The target is a bacterial protein, the putative ATP-dependent zinc protease domain-containing protein.

Target sequence: MKQPQQTTLSSATVVGWREWLSLPALGIERIKAKVDTGARTSAIHAFEVEPFQKQNAQWVRFALHPNQDDTETVIWCEAEVIDERNVTDSGGHTEKRFVILTEVKMGPLTWPIEVTLTNRDNMLFRMLLGRTAMTAGHIIVNPSMSFLTDESQGPHNDTQPTNEILDGESE

Starting minibinder sequence: MRVYQWEDENGQPYQIPAGEESPEFARRLRRFAERLTASDLSPSERFYALFRFYARLLREARAEEKARNQ

A model of the two together, with the target as the first chain:
Amino acid sequence: MKQPQQTTLSSATVVGWREWLSLPALGIERIKAKVDTGARTSAIHAFEVEPFQKQNAQWVRFALHPNQDDTETVIWCEAEVIDERNVTDSGGHTEKRFVILTEVKMGPLTWPIEVTLTNRDNMLFRMLLGRTAMTAGHIIVNPSMSFLTDESQGPHNDTQPTNEILDGESE
Amino acid sequence: MRVYQWEDENGQPYQIPAGEESPEFARRLRRFAERLTASDLSPSERFYALFRFYARLLREARAEEKARNQ
């Protein structure tokens, strides 16, 4: 008999300010995400966003580019909508965005996260991982490191100057 | 912060946050998780069921927030 476990003050997983992760329910095996403590809710760049009804619930169909350097590869996704939010950008423009629930896998851990679908294209990051996702995953960010959960490449120390002038840290 | 820690069908951990919503949200989630523990469902079926139930609770919570703010 499997017993649920309550985590109280569990140890946190330290991650870098950017990580590779997967979104299995969306069919995304690998996407680069910025770990963004300035954002409450996670976001992913999506286009061709169309709501529809399925099984007495609102769903959304959308497309995304999973690879940062590739605008030809398109993955079509469907997800259940849990919220619609008005988002006002720095220019004062307000738009309605859908919030979906999906799962994220980062290293050995998988958990549900809310993700806002945004039409804002970020040249360096298709996805931002926000505070609600960090809290749910018990994540603490080391701003000097990258890809701490990626076993294929190992940790990167980002305290040394590099040729990453156009890094997504502009936000 | 309260989370429920489960395992998927591959033995990998997953967590469901419960402590950042209302007390009623947390109670409903706990009761459902307890029913899943007592069920004959496989680990992946339990994960899917819990995920869908969590989504429903979130939709209800967000709808209630909007109704109170109008």
């Amino acid at each position: 008999m499997k017993q649920p476990q309550q985590t109280t003050l569990s140890s946190a997983t330290v991650v870098g300010w950017r990580e590779w992760l997967s979104l299995p329910a969306l069919g995304i095996e690998r996407i680069k995400a910025k770990v963004d403590t300035g954002a409450r809710t996670s976001a992913i760049h999506a286009f061709e966003v169309e709501p529809f009804q399925k099984q007495n619930a609102q769903w959304v169909r959308f497309a995304l580019h999973p690879n940062q350097d590739d605008t030809e590869t398109v993955i079509w996704c469907e997800a259940e909508v849990i919220d619609e939010r008005n988002v006002t950008d720095s220019g004062g423009h307000t738009e309605k965005r859908f919030v979906i629930l999906t799962e994220v896998k980062m290293g050995p851990l998988t958990w549900p996260i809310e993700v806002t679908l945004t039409n804002r294209d970020n040249m360096l990051f298709r996805m931002l991982l926000g505070r609600t996702a960090m809290t749910a995953g018990h994540i603490i960010v080391n701003p000097s490191m990258s890809f701490l959960t990626d076993e294929s490449q190992g940790p990167h120390n980002d305290t040394q100057p590099t040729n990453e002038i156009l890094d997504g840290e502009s936000e | 912060m309260r989370v429920y820690q489960w395992e998927d069908e591959n033995g990998q951990p997953y967590q469901i946050p419960a402590g950042e919503e209302s007390p009623e949200f947390a109670r409903r989630l706990r009761r459902f998780a307890e029913r899943l523990t007592a069920s004959d469902l496989s680990p992946s079926e339990r994960f899917y069921a819990l995920f869908r139930f969590y989504a429903r609770l979130l939709r209800e919570a967000r709808a209630e927030e909007k109704a109170r703010n109008q």

All structures and binding effects described here are predicted by computation, and none has been measured.

If we first introduce Q15→R into the binder's second strand, we see much tighter predicted binding. Like glutamine, arginine lies against target L109 and shares a backbone hydrogen bond with target T110. It also reaches target L9 and hydrogen-bonds to the backbone of target G137, so its greater length and additional donor groups probably explain the gain. This variant becomes the current lead.

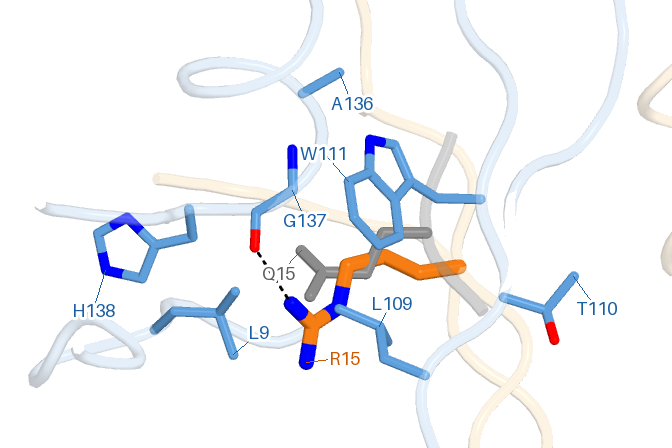
Q15→R near target L9, L109, T110 and G137, with the old side chain gray, the new one orange and target residues blue. Here and below, any dashes link polar atoms that lie close in one sampled model; the text counts only contacts that most of the models share.

Checked in silico, M1→E, F47→S and R59→H together look like a major downgrade. In the current lead, M1 touches target T135, A136 and H138, F47 covers target E103 and T110 to P112, and R59 forms a salt bridge with target E80. The variant cannot be placed reliably, perhaps because it gives up both nonpolar surface and a dependable positive charge.

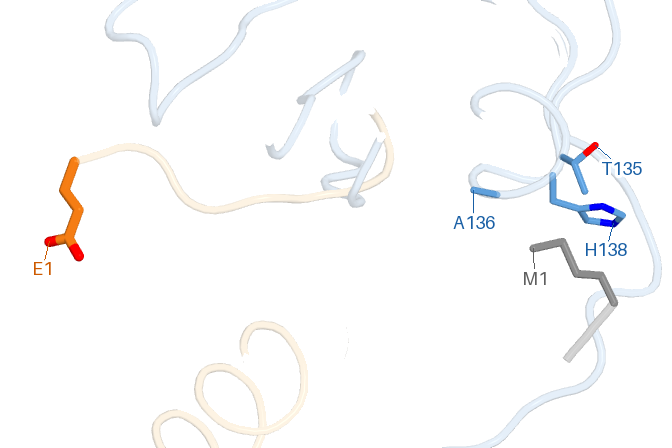
M1→E, overlaid on the earlier pose, beside target T135, A136 and H138.

With Q5→N, R46→M and F47→L, predicted affinity decreases sharply. Binder Q5 ordinarily pairs its backbone with target Q5, while binder R46 has no stable partner. Leucine may cover target W111 and P112 less well than the F47 ring, but no credible complex emerges and the three effects cannot be separated.

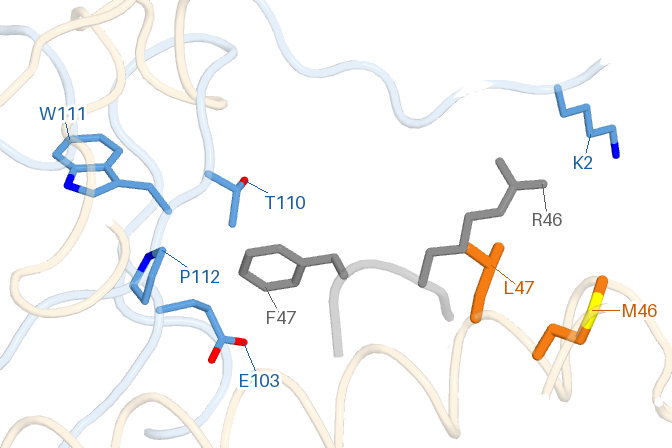
F47→L and R46→M, overlaid on the earlier pose, with target K2, E103, W111 and P112.

Once V3→T, Q12→L and Y48→F are introduced, the modelled interaction weakens greatly, leaving no well-defined binding mode. Threonine brings polarity to a position that touches target L9. The other replacements remove the groups through which binder Q12 and Y48 hydrogen-bond to target K105 and E103, respectively. Any of these changes could contribute.

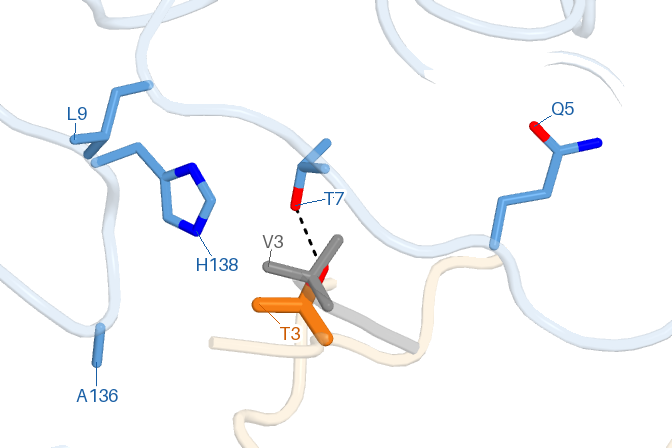
V3→T near target T7, L9, A136 and H138.

If we introduce V3→S, Y4→S and A33→M, we see much looser computed binding. In the current lead's first strand, V3 rests on target L9 and Y4 on target P4 and Q6, while A33, in the first helix, only grazes target P4. The variant's placement is uncertain, although small serines would plausibly supply less packing surface.

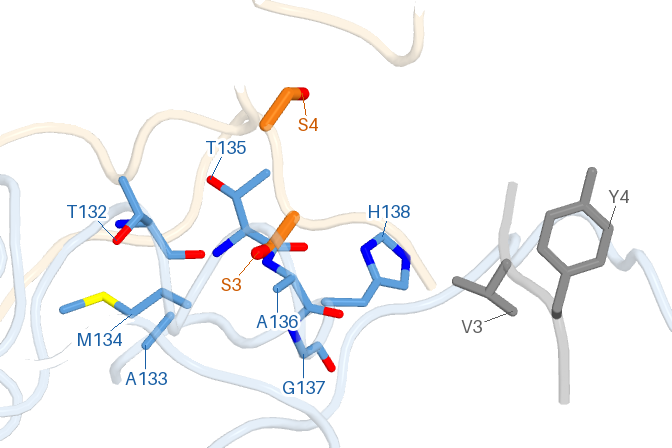
V3→S and Y4→S, overlaid on the earlier pose, with target T132 to H138.

Checked alone in silico, V3→T looks like a large downgrade. Valine pairs its backbone with target T7 and contacts target L9, whereas the similarly shaped but polar threonine yields no trustworthy complex. This replacement is enough to disrupt the current lead, possibly because this particular sequence relies on the nonpolar contact to seat its first strand.

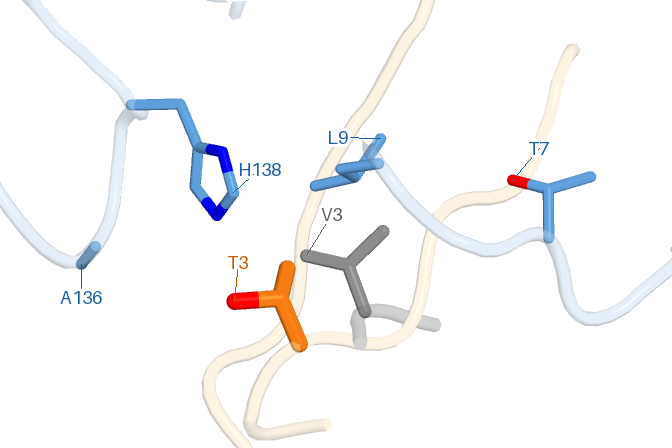
V3→T beside target T7, L9, A136 and H138.

The predicted affinity of the M1→Q, V3→S and Y4→N variant decreases steeply. The original residues present nonpolar surface to target T135 and A136, L9, and P4, respectively. Making all three polar may loosen the binder's amino terminus, but the model offers no reliable new contacts to examine.

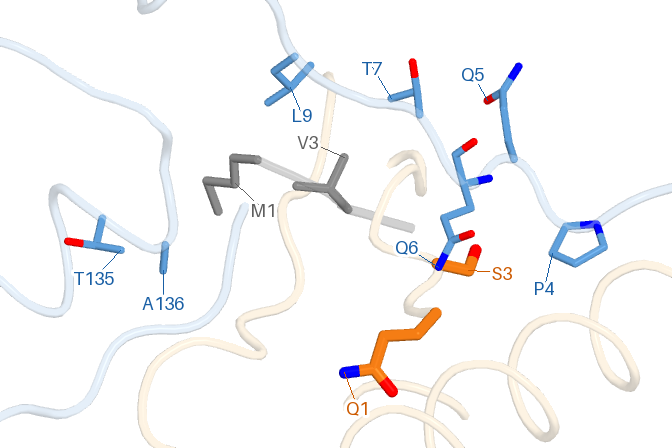
M1→Q and V3→S, overlaid on the earlier pose, near target T7, L9, T135 and A136.

Once Y48→R is introduced into the second helix, the predicted interaction weakens. Tyrosine both lies against target E103 and hydrogen-bonds to it, while arginine makes no lasting contact with the target. An opposite charge nearby thus does not guarantee a salt bridge, and the rigid ring probably positions its donor better.

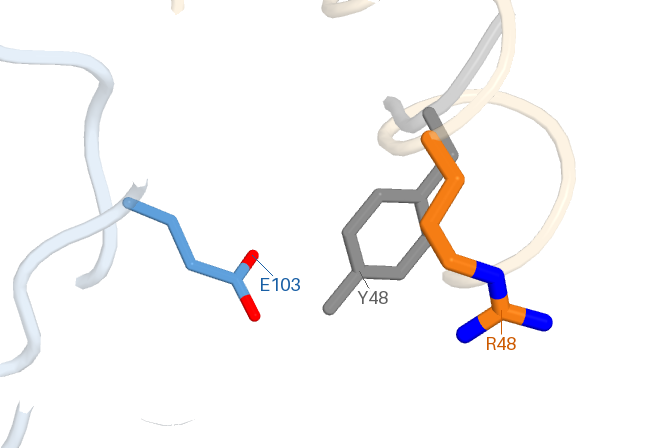
Y48→R beside target E103.

If we introduce P17→A, we see far looser predicted binding and no settled orientation. Proline, in the second strand, fits against target P112 and A136. Alanine offers less surface and frees the backbone from the ring's constraint, and either effect could account for the loss.

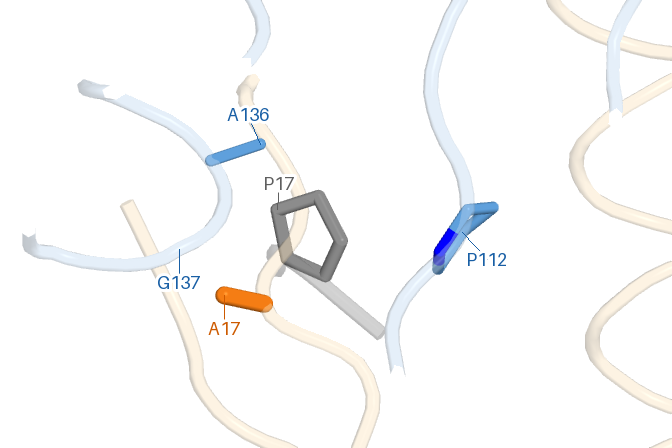
P17→A near target P112, A136 and G137.

Checked in silico, E7→D, F51→M and R62→P look like a severe downgrade. Binder E7 has no regular partner, F51 sits on target L101, T102 and P112, and R62 forms a salt bridge with target E114. Proline cannot make that bridge and tends to distort helices, which makes it a reasonable suspect, but the complex is unresolved and no replacement is isolated.

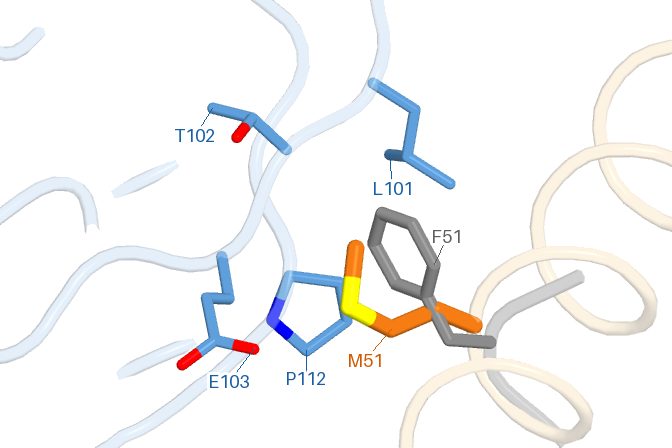
F51→M near target L101, T102, E103 and P112.

With R15→Q, F51→L and A55→V, computed affinity decreases greatly, and no dependable arrangement is found. Restoring glutamine undoes the first round's gain, which may be explanation enough. The effects of removing the F51 ring and enlarging A55, which only brushes target I82 and L101, remain unknown.

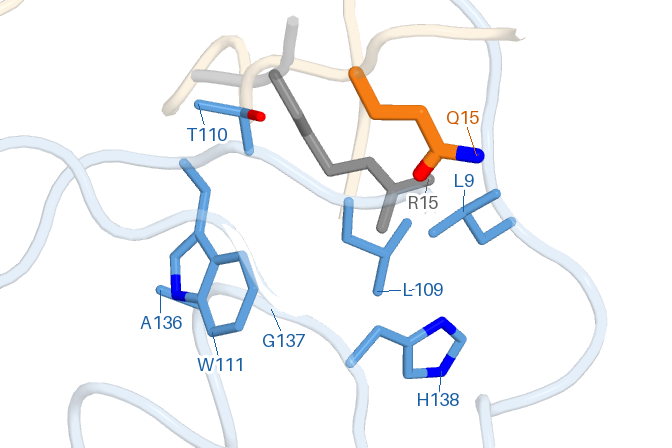
R15→Q near target L9, L109, T110 and G137.

Once L58→F is introduced, the modelled interaction weakens drastically. Leucine projects from the second helix onto target L101. The larger, flat ring may fit this site poorly, although the variant's position is too uncertain to show how.

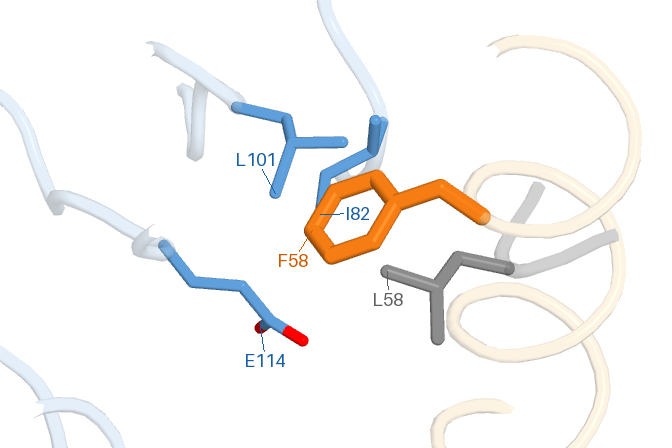
L58→F, overlaid on the earlier pose, beside target I82, L101 and E114.

If we introduce V3→T, P13→I and R59→K, we see much tighter predicted binding. Isoleucine retains the backbone hydrogen bond to target T110 and adds one to target P108. Since proline lacks an amide hydrogen, improved strand pairing is a plausible cause, though it is not tested alone. Lysine preserves the salt bridge to target E80, while threonine loses target T7 and L9 and merely skims target A136. V3→T, harmful by itself, is therefore accommodated in this context, and all three replacements pass into the current lead.

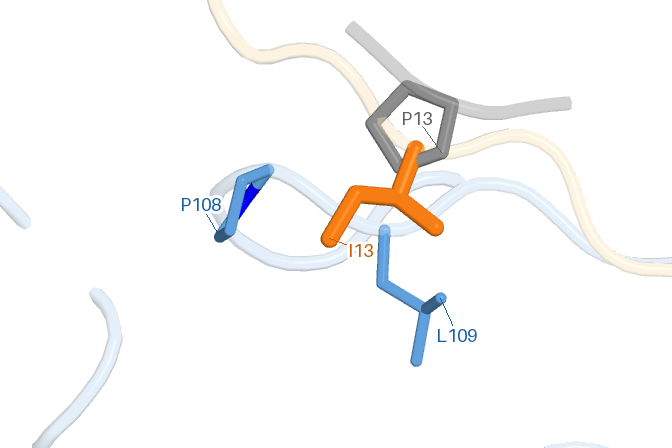
P13→I beside target P108 and L109.

Checked in silico, F25→K, F51→M and R62→K look like an upgrade. Methionine keeps the ring's partners and also touches target E103. K62 retains the salt bridge to target E114, adds one to target D83 and reaches target I82, though it remains near the like-charged target R85. Position 25 stays off the interface, and binder Q12 gains hydrogen bonds to the target backbone at G107 and L109. Credit cannot be divided among the replacements, and all three are carried forward.

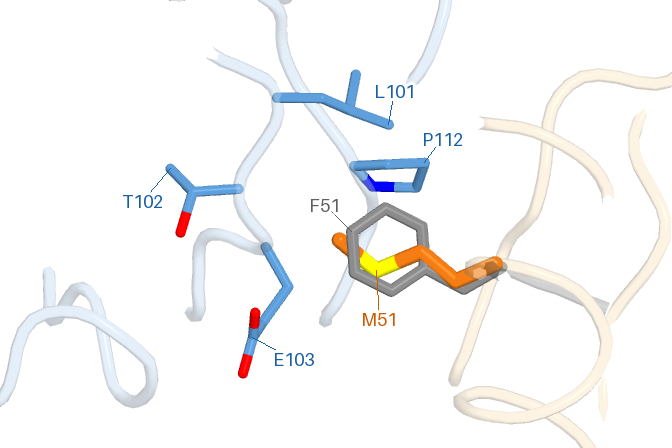
F51→M with target L101, T102, E103 and P112.

The F47→Y variant's predicted affinity decreases. Tyrosine still covers target T110, W111 and P112 but loses target E103. Binder M51 also leaves target L101, and binder Q12 loses its newly gained bonds, suggesting that accommodating the hydroxyl shifts the wider interface.

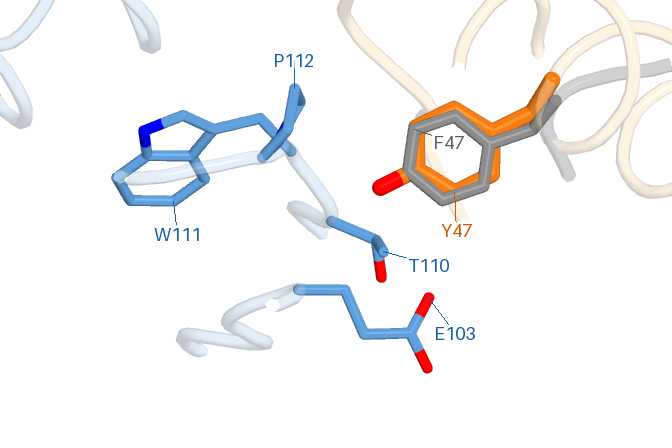
F47→Y near target E103, T110, W111 and P112.

Once L58→F is introduced into this newer lead, the computed interaction weakens. Leucine here contacts target I82 and E114, and phenylalanine adds target L101. However, binder Q12 loses contacts with target K105, G107 and P108, so the added bulk may compromise the fit elsewhere.

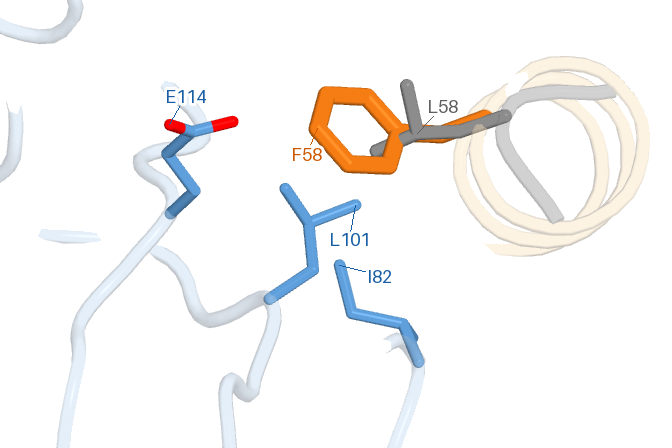
L58→F beside target I82, L101 and E114.

If we introduce I13→V, Y54→F and K59→R, we see much looser predicted binding. Each keeps its target partners: P108 to T110 for valine, L101 and P112 for phenylalanine, and E80 and I82 for arginine. Binder Q12 loses bonds to target G107 and L109, and binder K62 leaves target I82, but these differences do not readily explain so large a decline.

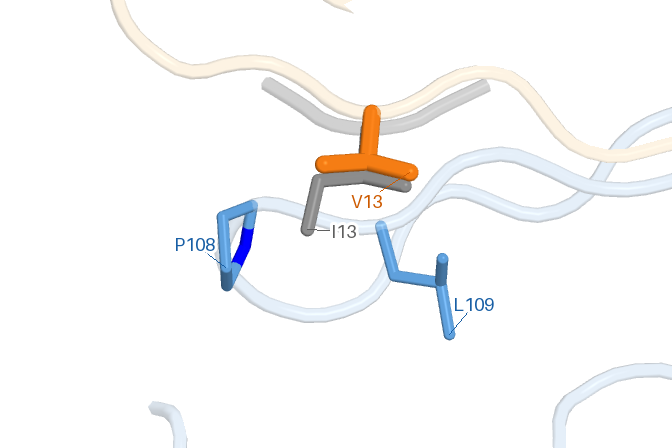
I13→V beside target P108 and L109.

The best design overall comes from the fourteenth round and is predicted to bind far better than the starting one. It carries V3→T, P13→I, Q15→R, F25→K, F51→M, R59→K and R62→K.

Final sequence: MRTYQWEDENGQIYRIPAGEESPEKARRLRRFAERLTASDLSPSERFYALMRFYARLLKEAKAEEKARNQ

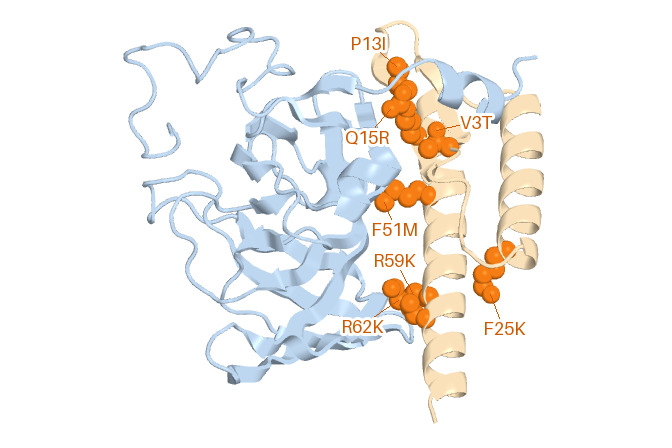
The final complex, with the target pale blue, the binder pale orange and side chains that differ from the start as orange spheres.

The predictions favor a binder whose second strand pairs with target P108 to T110. The preferred strand has isoleucine at 13, with its available backbone amide, a long arginine at 15 reaching target G137, and proline at 17 against target P112 and A136. Alongside it, a polar Q12 hydrogen-bonds around target G107 to T110.

On the binder's second helix, they favor phenylalanine at 47, methionine at 51 and tyrosine at 54 over the patch around target L101 and P112, with Y48 bonding to target E103 and leucine at 58 beside target I82. Lysines at 59, 62 and 66 complement the acidic target residues E80, D83 and E114. Several of these preferences rest only on grouped replacements or, for K66, on contacts alone.

The clearest things to avoid in the binder are alanine at 17, tyrosine at 47, arginine at 48 and phenylalanine at 58. Polar replacements near its amino terminus also generally fare poorly, although T3 shows that their predicted cost can depend on the rest of the sequence.